User: The target is a DUF192 domain-containing protein from Candidatus Atribacteria bacterium RBG_16_35_8.

Target sequence: MNLIEKTSKELIAAEVIEANTFFDKLFGLITRRRLRDREGFLIENCNGIHTFWMRYSIDVVFLDKKNQVLAIYYGIKPFRATPFIKNAFFVLEFNSGTIEKTSLMPGDLISFES

Starting antibody Fv, with heavy (H:) and light (L:) chains each numbered sequentially: VH: QVQLQESGPGLVKPSETLSLTCTVSGFSLDGLVIHWVRQAPGKGLEWLGVILGTGNAKYNTPFTSRLTISVDTSKNQFSLKLSSVTAADTAVYYCARFYDRVFDHWGQGTLVTVSS VL: EIVLTQSPDFQSVTPKEKVTITCRASQSVRTNLHWYQQKPDQSPKLLIKHASTLHSGIPSRFSGSGSGTDFTLTINSLEAEDAATYYCQQRMGGTITFGQGTKLEIK

Co-folded model of the target and the binder:
Amino acid sequence: MNLIEKTSKELIAAEVIEANTFFDKLFGLITRRRLRDREGFLIENCNGIHTFWMRYSIDVVFLDKKNQVLAIYYGIKPFRATPFIKNAFFVLEFNSGTIEKTSLMPGDLISFES
Amino acid sequence: QVQLQESGPGLVKPSETLSLTCTVSGFSLDGLVIHWVRQAPGKGLEWLGVILGTGNAKYNTPFTSRLTISVDTSKNQFSLKLSSVTAADTAVYYCARFYDRVFDHWGQGTLVTVSS
Amino acid sequence: EIVLTQSPDFQSVTPKEKVTITCRASQSVRTNLHWYQQKPDQSPKLLIKHASTLHSGIPSRFSGSGSGTDFTLTINSLEAEDAATYYCQQRMGGTITFGQGTKLEIK
């Protein structure tokens, strides 16, 4: 449920919503209500995202299989795409500005804790 | 034992590109996090950017248009290129390992002077 | 951007005295504040991490305290080898900034 930075125990998100279906993975947040400031959206088996047809900007965090932060994209506007991120396995999506309020940087380790 | 060593030309002319390397020994590139930091003579420390052993990089905002940081995994080397230099870019340039959210190992630094 | 302001900029100090250096952040950095020592012609060396945790191999005369915006580095019995410039550092918002430095000299 909680998303934290493993070393400092910094809370990144209070609730993680998982992409459960092929449709959720394909469309991400396009068809979903806007996330709350406490929420993150997790997509597994994903190394790139797009925001086509989105109505708001998002922050995006790419993780490898060991939950190391590989890349962070702040405030991606609608109708954009990220490059494919080498070694990425998880993608976390947040409301724009969420990650800027944290100390998260590439190289940090993430933990999912209940 | 862990070692980081910077190398570069020492002198660069204005408007040209500054190029540096950081050679790493005693670390696996897997999970490695390297930052570049510089220090103008008599001044404080300034963060330039971060690169992972995978090649993923992030730059400090003032430098995004001029700075490129890269890695050559075959040589265990990280590279920094800063274009369009001026006298304000004269500094000692450090590479440093980032672990546990701090800089726990630093190279010795290399002075680059920008002068006609 | 978070600005770190150290005080004092410079201090001439006597061995065995207690020395206090402060670092003030323009916004809260919680406990993400770290201290480094840089001796003349050397690279920086980590002293204190996460506001108050002493780094391995650092003498116990060094200590750190604070959270939020106000932080302190203390040297409880100054030794001659402690003559150096001291920097605080933060990393909130995915960026890293350093304080302007505090230079200690021995008298």

Model: All the complexes are computer models, so structures and binding outcomes alike are predicted rather than measured.

User: What does serine in place of H:Thr54, in CDR-H2, do?

Model: Computed binding goes up sharply, and this candidate becomes the parent for further swaps. Threonine only grazes the target's Leu70, Lys86 and Asn87, whereas serine makes a backbone hydrogen bond to Tyr73. The antibody shifts, bringing H:Val33, H:His35 and H:Val50 onto target Pro106 and giving up packing on Leu70 and Thr7. Shedding threonine's methyl group may allow this new seating.

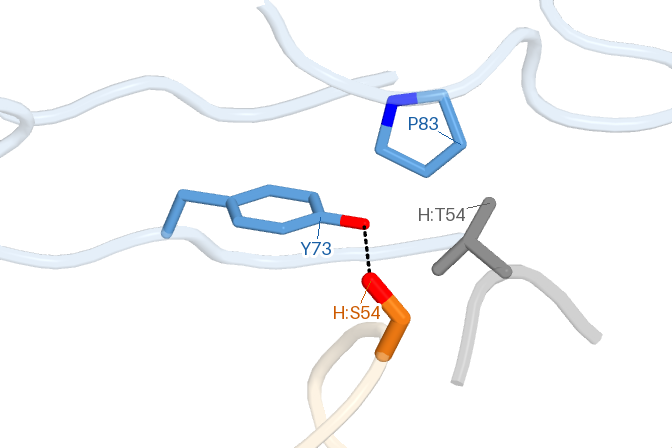
Serine (orange) in place of H:Thr54 (gray), with target Tyr73 and Pro83 (blue) and the old binder overlaid on the new pose. The close-ups each come from a single predicted structure, whose polar contacts are dashed; only those that persist from model to model count as bonds in the text.

User: And threonine in place of L:Ser52, in CDR-L2?

Model: Computed binding holds level, so the parent stays. Neither residue keeps a stable contact with the target.

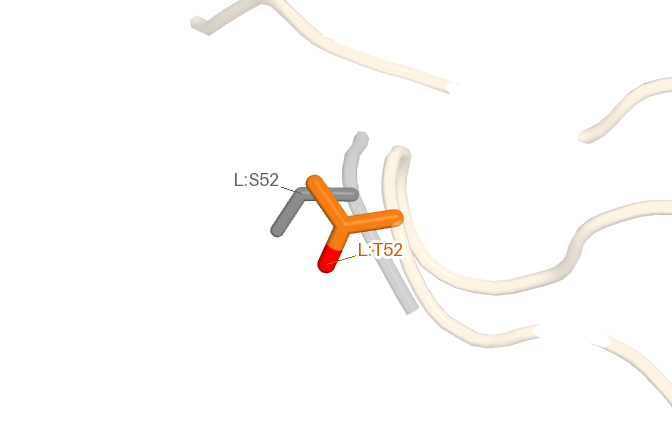
Threonine in place of L:Ser52, with no target residue near enough to draw.

User: What about serine in place of H:Gly53 in CDR-H2, with glutamate in place of H:Phe98 in CDR-H3?

Model: Computed binding goes up, and both swaps carry forward. Glycine's faint contacts give way to a serine with no lasting partner. Phenylalanine rests against target Gly107, while glutamate sits near the like-charged Asp108, so the local contacts do not explain the gain. Another shift in pose might: H:Leu52 and H:Asn56 regain Leu70 and H:Leu52 reaches Gly107, although the recently gained Pro106 contacts disappear. Neither swap can take the credit alone.

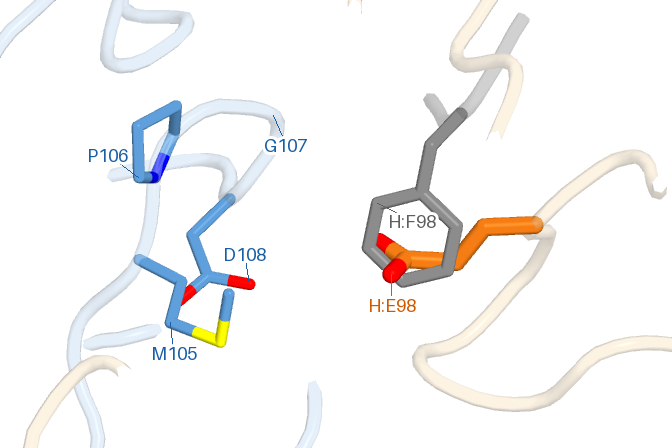
Glutamate in place of H:Phe98, beside target Met105, Pro106, Gly107 and Asp108.

User: How does lysine in place of H:Arg101, in CDR-H3, fare?

Model: Computed binding is about the same, and the parent keeps arginine. Lysine preserves the salt bridges to target Glu5 and Asp108 but loses the packing and hydrogen bonds at Ser103. The hydrogen bond from H:Asp100 to Thr7 also goes. Positive charge seems to be the main requirement here.

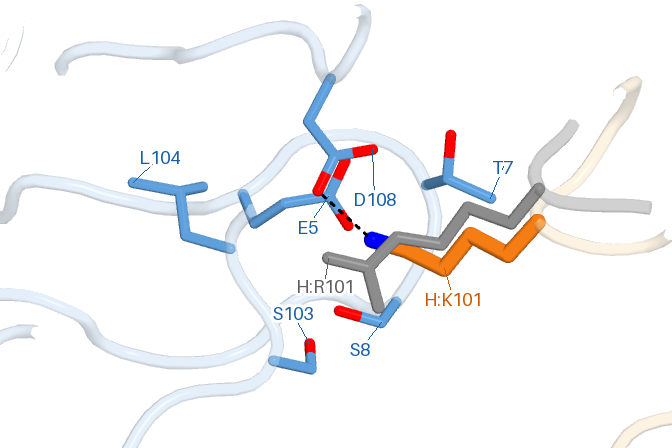
Lysine in place of H:Arg101, with target residues including Glu5, Thr7, Ser103 and Asp108.

User: In CDR-L3, what about tyrosine in place of L:Arg91 and threonine in place of L:Met92?

Model: Computed binding goes down steeply, so neither is kept. In the parent, arginine lies against target Met105 and forms a salt bridge with Asp108, while methionine touches Ser103. The candidate has no reliable modelled placement. Losing the charge pair is a plausible cause, but either swap could contribute.

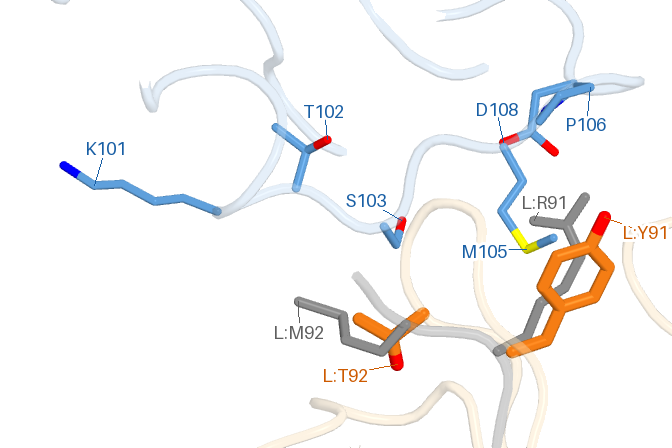
Tyrosine in place of L:Arg91 and threonine in place of L:Met92, overlaid on the parent's pose near target Ser103, Met105 and Asp108.

User: And serine in place of H:Asp30 in CDR-H1, with histidine in place of L:Arg91?

Model: This pair sends computed binding far down, and the parent stands. Serine merely brushes target Lys66, where aspartate makes a salt bridge. Histidine, shorter than arginine and mostly neutral, still meets Met105 but loses the bridge to Asp108. Two charge pairs vanish together, so their costs cannot be separated.

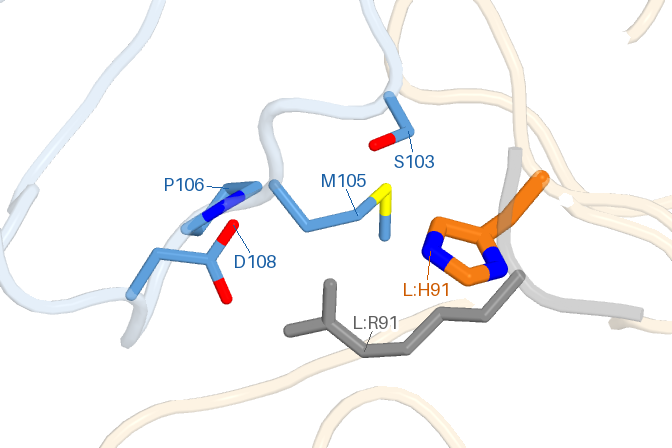
Histidine in place of L:Arg91, with target Ser103, Met105, Pro106 and Asp108.

User: What comes of serine in place of L:Arg91 plus methionine in place of L:Gly94, in the same loop?

Model: Computed binding goes down a long way, leaving the parent unchanged. Glycine lightly touches target Tyr74, Leu104 and Met105, but the candidate's pose is too uncertain to show what methionine does. A small, neutral serine is unlikely to replace arginine's packing or its salt bridge.

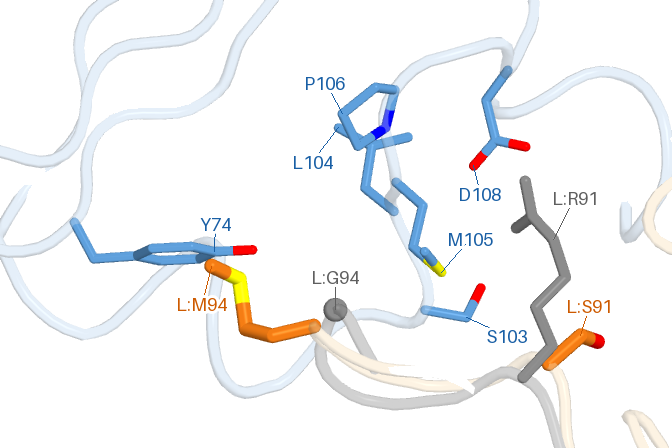
Methionine in place of L:Gly94 and serine in place of L:Arg91, overlaid on the parent's pose near target Tyr74, Met105 and Asp108.

User: What about histidine in place of H:Lys58, in CDR-H2?

Model: Computed binding hardly moves, and lysine stays. Both side chains lean on target Pro106, which suggests that this contact does not need a full positive charge.

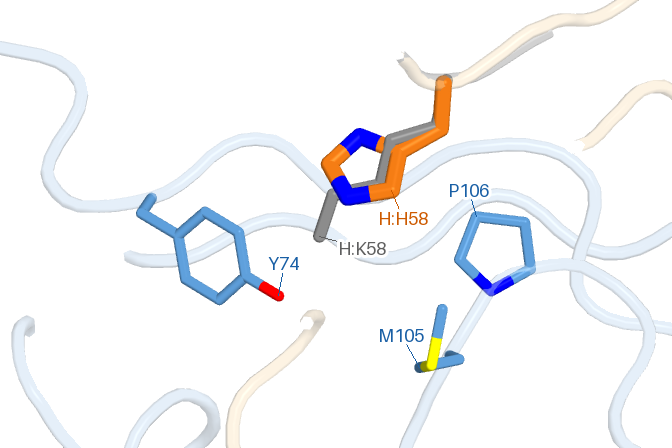
Histidine in place of H:Lys58, with target Tyr74, Met105 and Pro106.

User: And alanine in place of H:Leu32 in CDR-H1, with lysine in place of L:Gly94?

Model: Computed binding goes up, making this candidate the parent. Neither residue at H:32 steadily engages the target. Lysine reaches well beyond glycine, settling against target Tyr74 and Glu100 and forming a salt bridge with the latter. A few contacts lapse, including the backbone hydrogen bond between L:Gly93 and Thr102. The new bridge could explain the gain, but an indirect effect of alanine cannot be excluded.

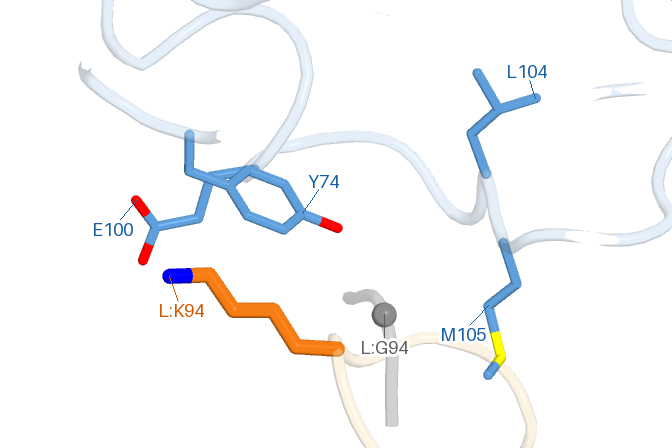
Lysine in place of L:Gly94, with target Tyr74, Glu100, Leu104 and Met105.

User: How about aspartate in place of H:Ser54, with serine in place of H:Asp100 in CDR-H3?

Model: Computed binding goes down heavily, and both swaps are dropped. In the current parent, H:Ser54 rests on target Asn87 and H:Asp100 hydrogen-bonds to Thr7. The candidate docks differently, with both contacts gone and the replacements only skimming the surface. Either swap could drive that rearrangement.

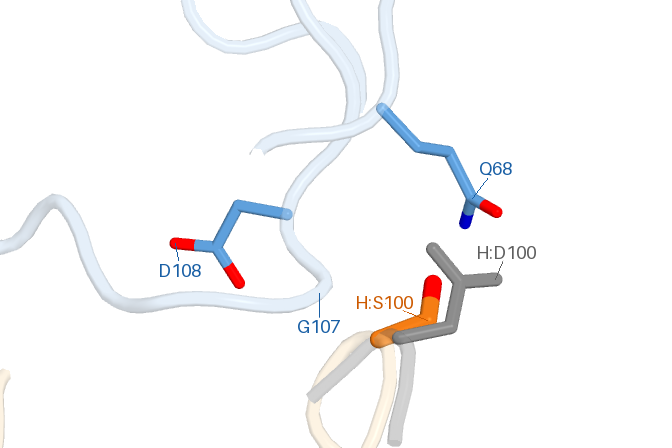
Serine in place of H:Asp100, with target Gln68, Gly107 and Asp108 and the old binder overlaid on the new pose.

User: What does tyrosine in place of H:Leu52, in CDR-H2, do?

Model: On its own it takes computed binding far down, so leucine remains. Leucine fits against target Leu70, Pro106 and Gly107, whereas tyrosine yields no trustworthy pose. This largely nonpolar patch may be a poor match for a larger, rigid ring with a polar tip.

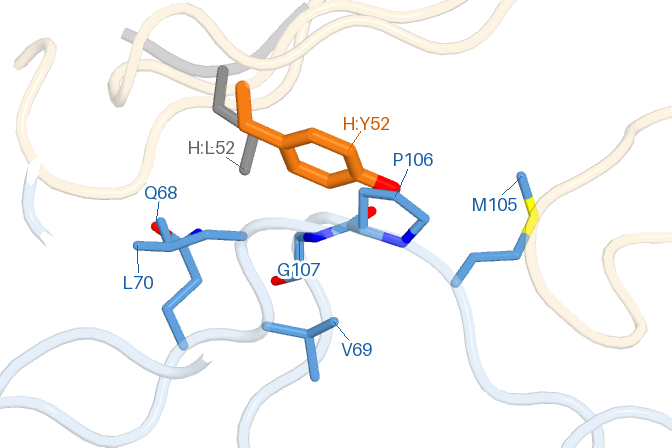
Tyrosine in place of H:Leu52, overlaid on the parent's pose near target Leu70, Pro106 and Gly107.

User: In CDR-H3, what about glutamate in place of H:Asp100 and leucine in place of H:Phe103?

Model: Computed binding goes down sharply, and the parent is retained. The longer glutamate lies against target Leu109 instead of hydrogen-bonding to Thr7. The antibody shifts, picking up some packing but losing the links from H:Asp30 to Lys66, H:Gly31 to Gln68 and H:Val33 to Gly107. Neither residue at H:103 has a stable target contact, though phenylalanine might support the loop from within.

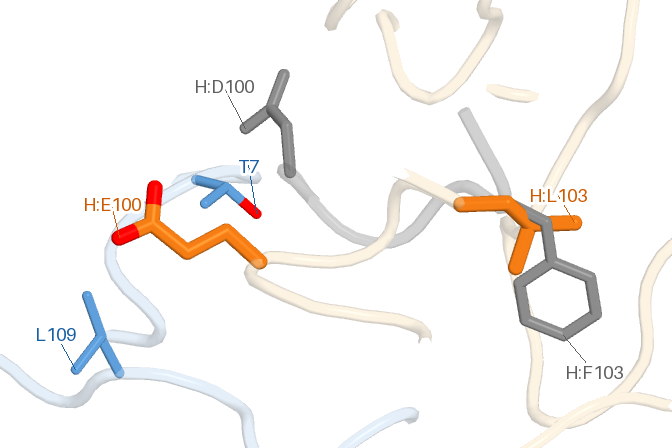
Glutamate in place of H:Asp100 and leucine in place of H:Phe103, with target Thr7 and Leu109.

User: And glutamine in place of H:Leu52, with phenylalanine in place of L:Arg91?

Model: Computed binding goes down by a wide margin, and neither carries forward. No dependable pose emerges, but chemistry suggests two problems: glutamine brings a polar amide to leucine's nonpolar patch, and phenylalanine has no charge to pair with target Asp108.

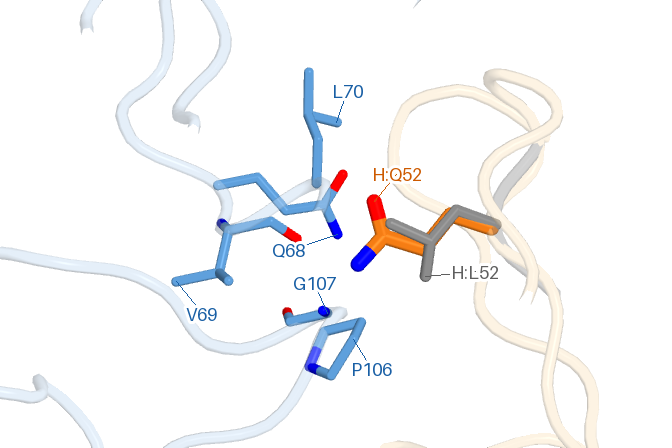
Glutamine in place of H:Leu52, overlaid on the parent's pose near target Leu70, Pro106 and Gly107.

User: What about tryptophan in place of both H:Leu52 and, in CDR-L1, L:Arg30?

Model: With this pair, computed binding goes down greatly, so the parent stays. Arginine forms a salt bridge with target Glu10 and a hydrogen bond to the Lys101 backbone. The candidate cannot be placed with confidence. One tryptophan removes that positive charge, and the other may fit leucine's patch poorly.

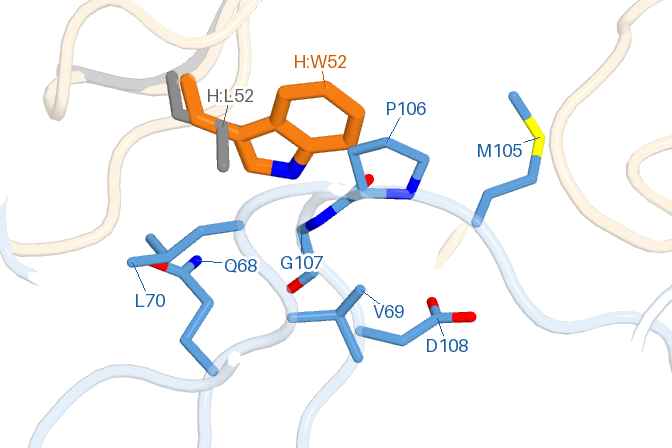
Tryptophan in place of H:Leu52, overlaid on the parent's pose near target Leu70, Pro106 and Gly107.

User: How does histidine in place of H:Asn56, in CDR-H2, fare?

Model: Computed binding is essentially unchanged, and asparagine is kept. Both touch target Leu70 and hydrogen-bond to the Lys86 backbone. Histidine adds packing on Ile85 and Lys86 while H:Ser54 loses Asn87, so the changes may offset each other.

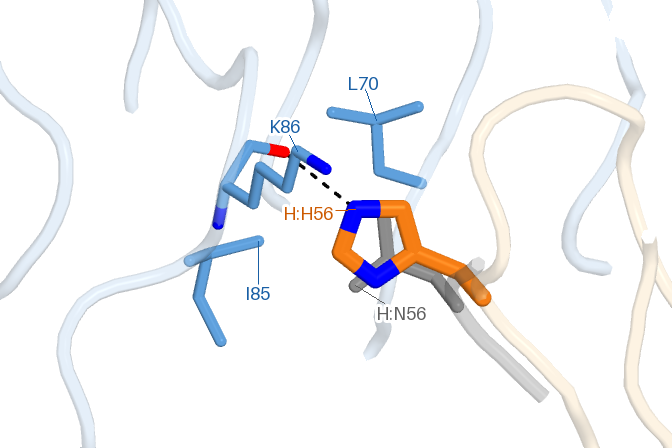
Histidine in place of H:Asn56, with target Leu70, Ile85 and Lys86.

User: Which design is best overall?

Model: It is the current parent, carrying H:Ala32, H:Ser53, H:Ser54, H:Glu98 and L:Lys94. Its computed binding is far above the start's, and its interface is modelled with confidence.

Final sequence: VH: QVQLQESGPGLVKPSETLSLTCTVSGFSLDGAVIHWVRQAPGKGLEWLGVILSSGNAKYNTPFTSRLTISVDTSKNQFSLKLSSVTAADTAVYYCAREYDRVFDHWGQGTLVTVSS VL: EIVLTQSPDFQSVTPKEKVTITCRASQSVRTNLHWYQQKPDQSPKLLIKHASTLHSGIPSRFSGSGSGTDFTLTINSLEAEDAATYYCQQRMGKTITFGQGTKLEIK

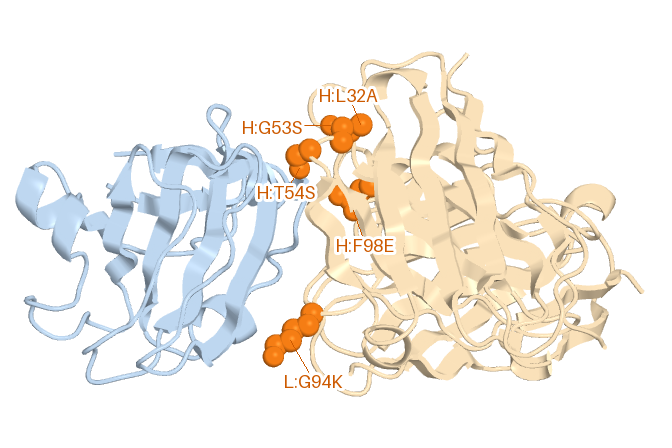
The whole final complex, with the target pale blue, the binder pale orange and side chains that differ from the start as orange spheres.

User: What does this target want from a binder?

Model: The predictions favor nonpolar packing on target Leu70 and the Met105 to Gly107 stretch, supplied by H:Val33, H:Trp47, H:Leu52 and L:Ile96. They also favor complementary charges around it: L:Arg91 with Asp108, arginine or lysine at H:101 with Glu5 and Asp108, L:Arg30 with Glu10, L:Lys94 with Glu100, and H:Asp30 with Lys66.

The clearest preferences, each from a single swap, are serine over threonine at H:54 and leucine over tyrosine at H:52. Histidine is tolerated at H:56 and H:58. The predictions argue against aromatic or polar residues at H:52, against removing the charge of L:Arg91 and against replacing H:Asp100, though the last two warnings rest entirely on paired swaps.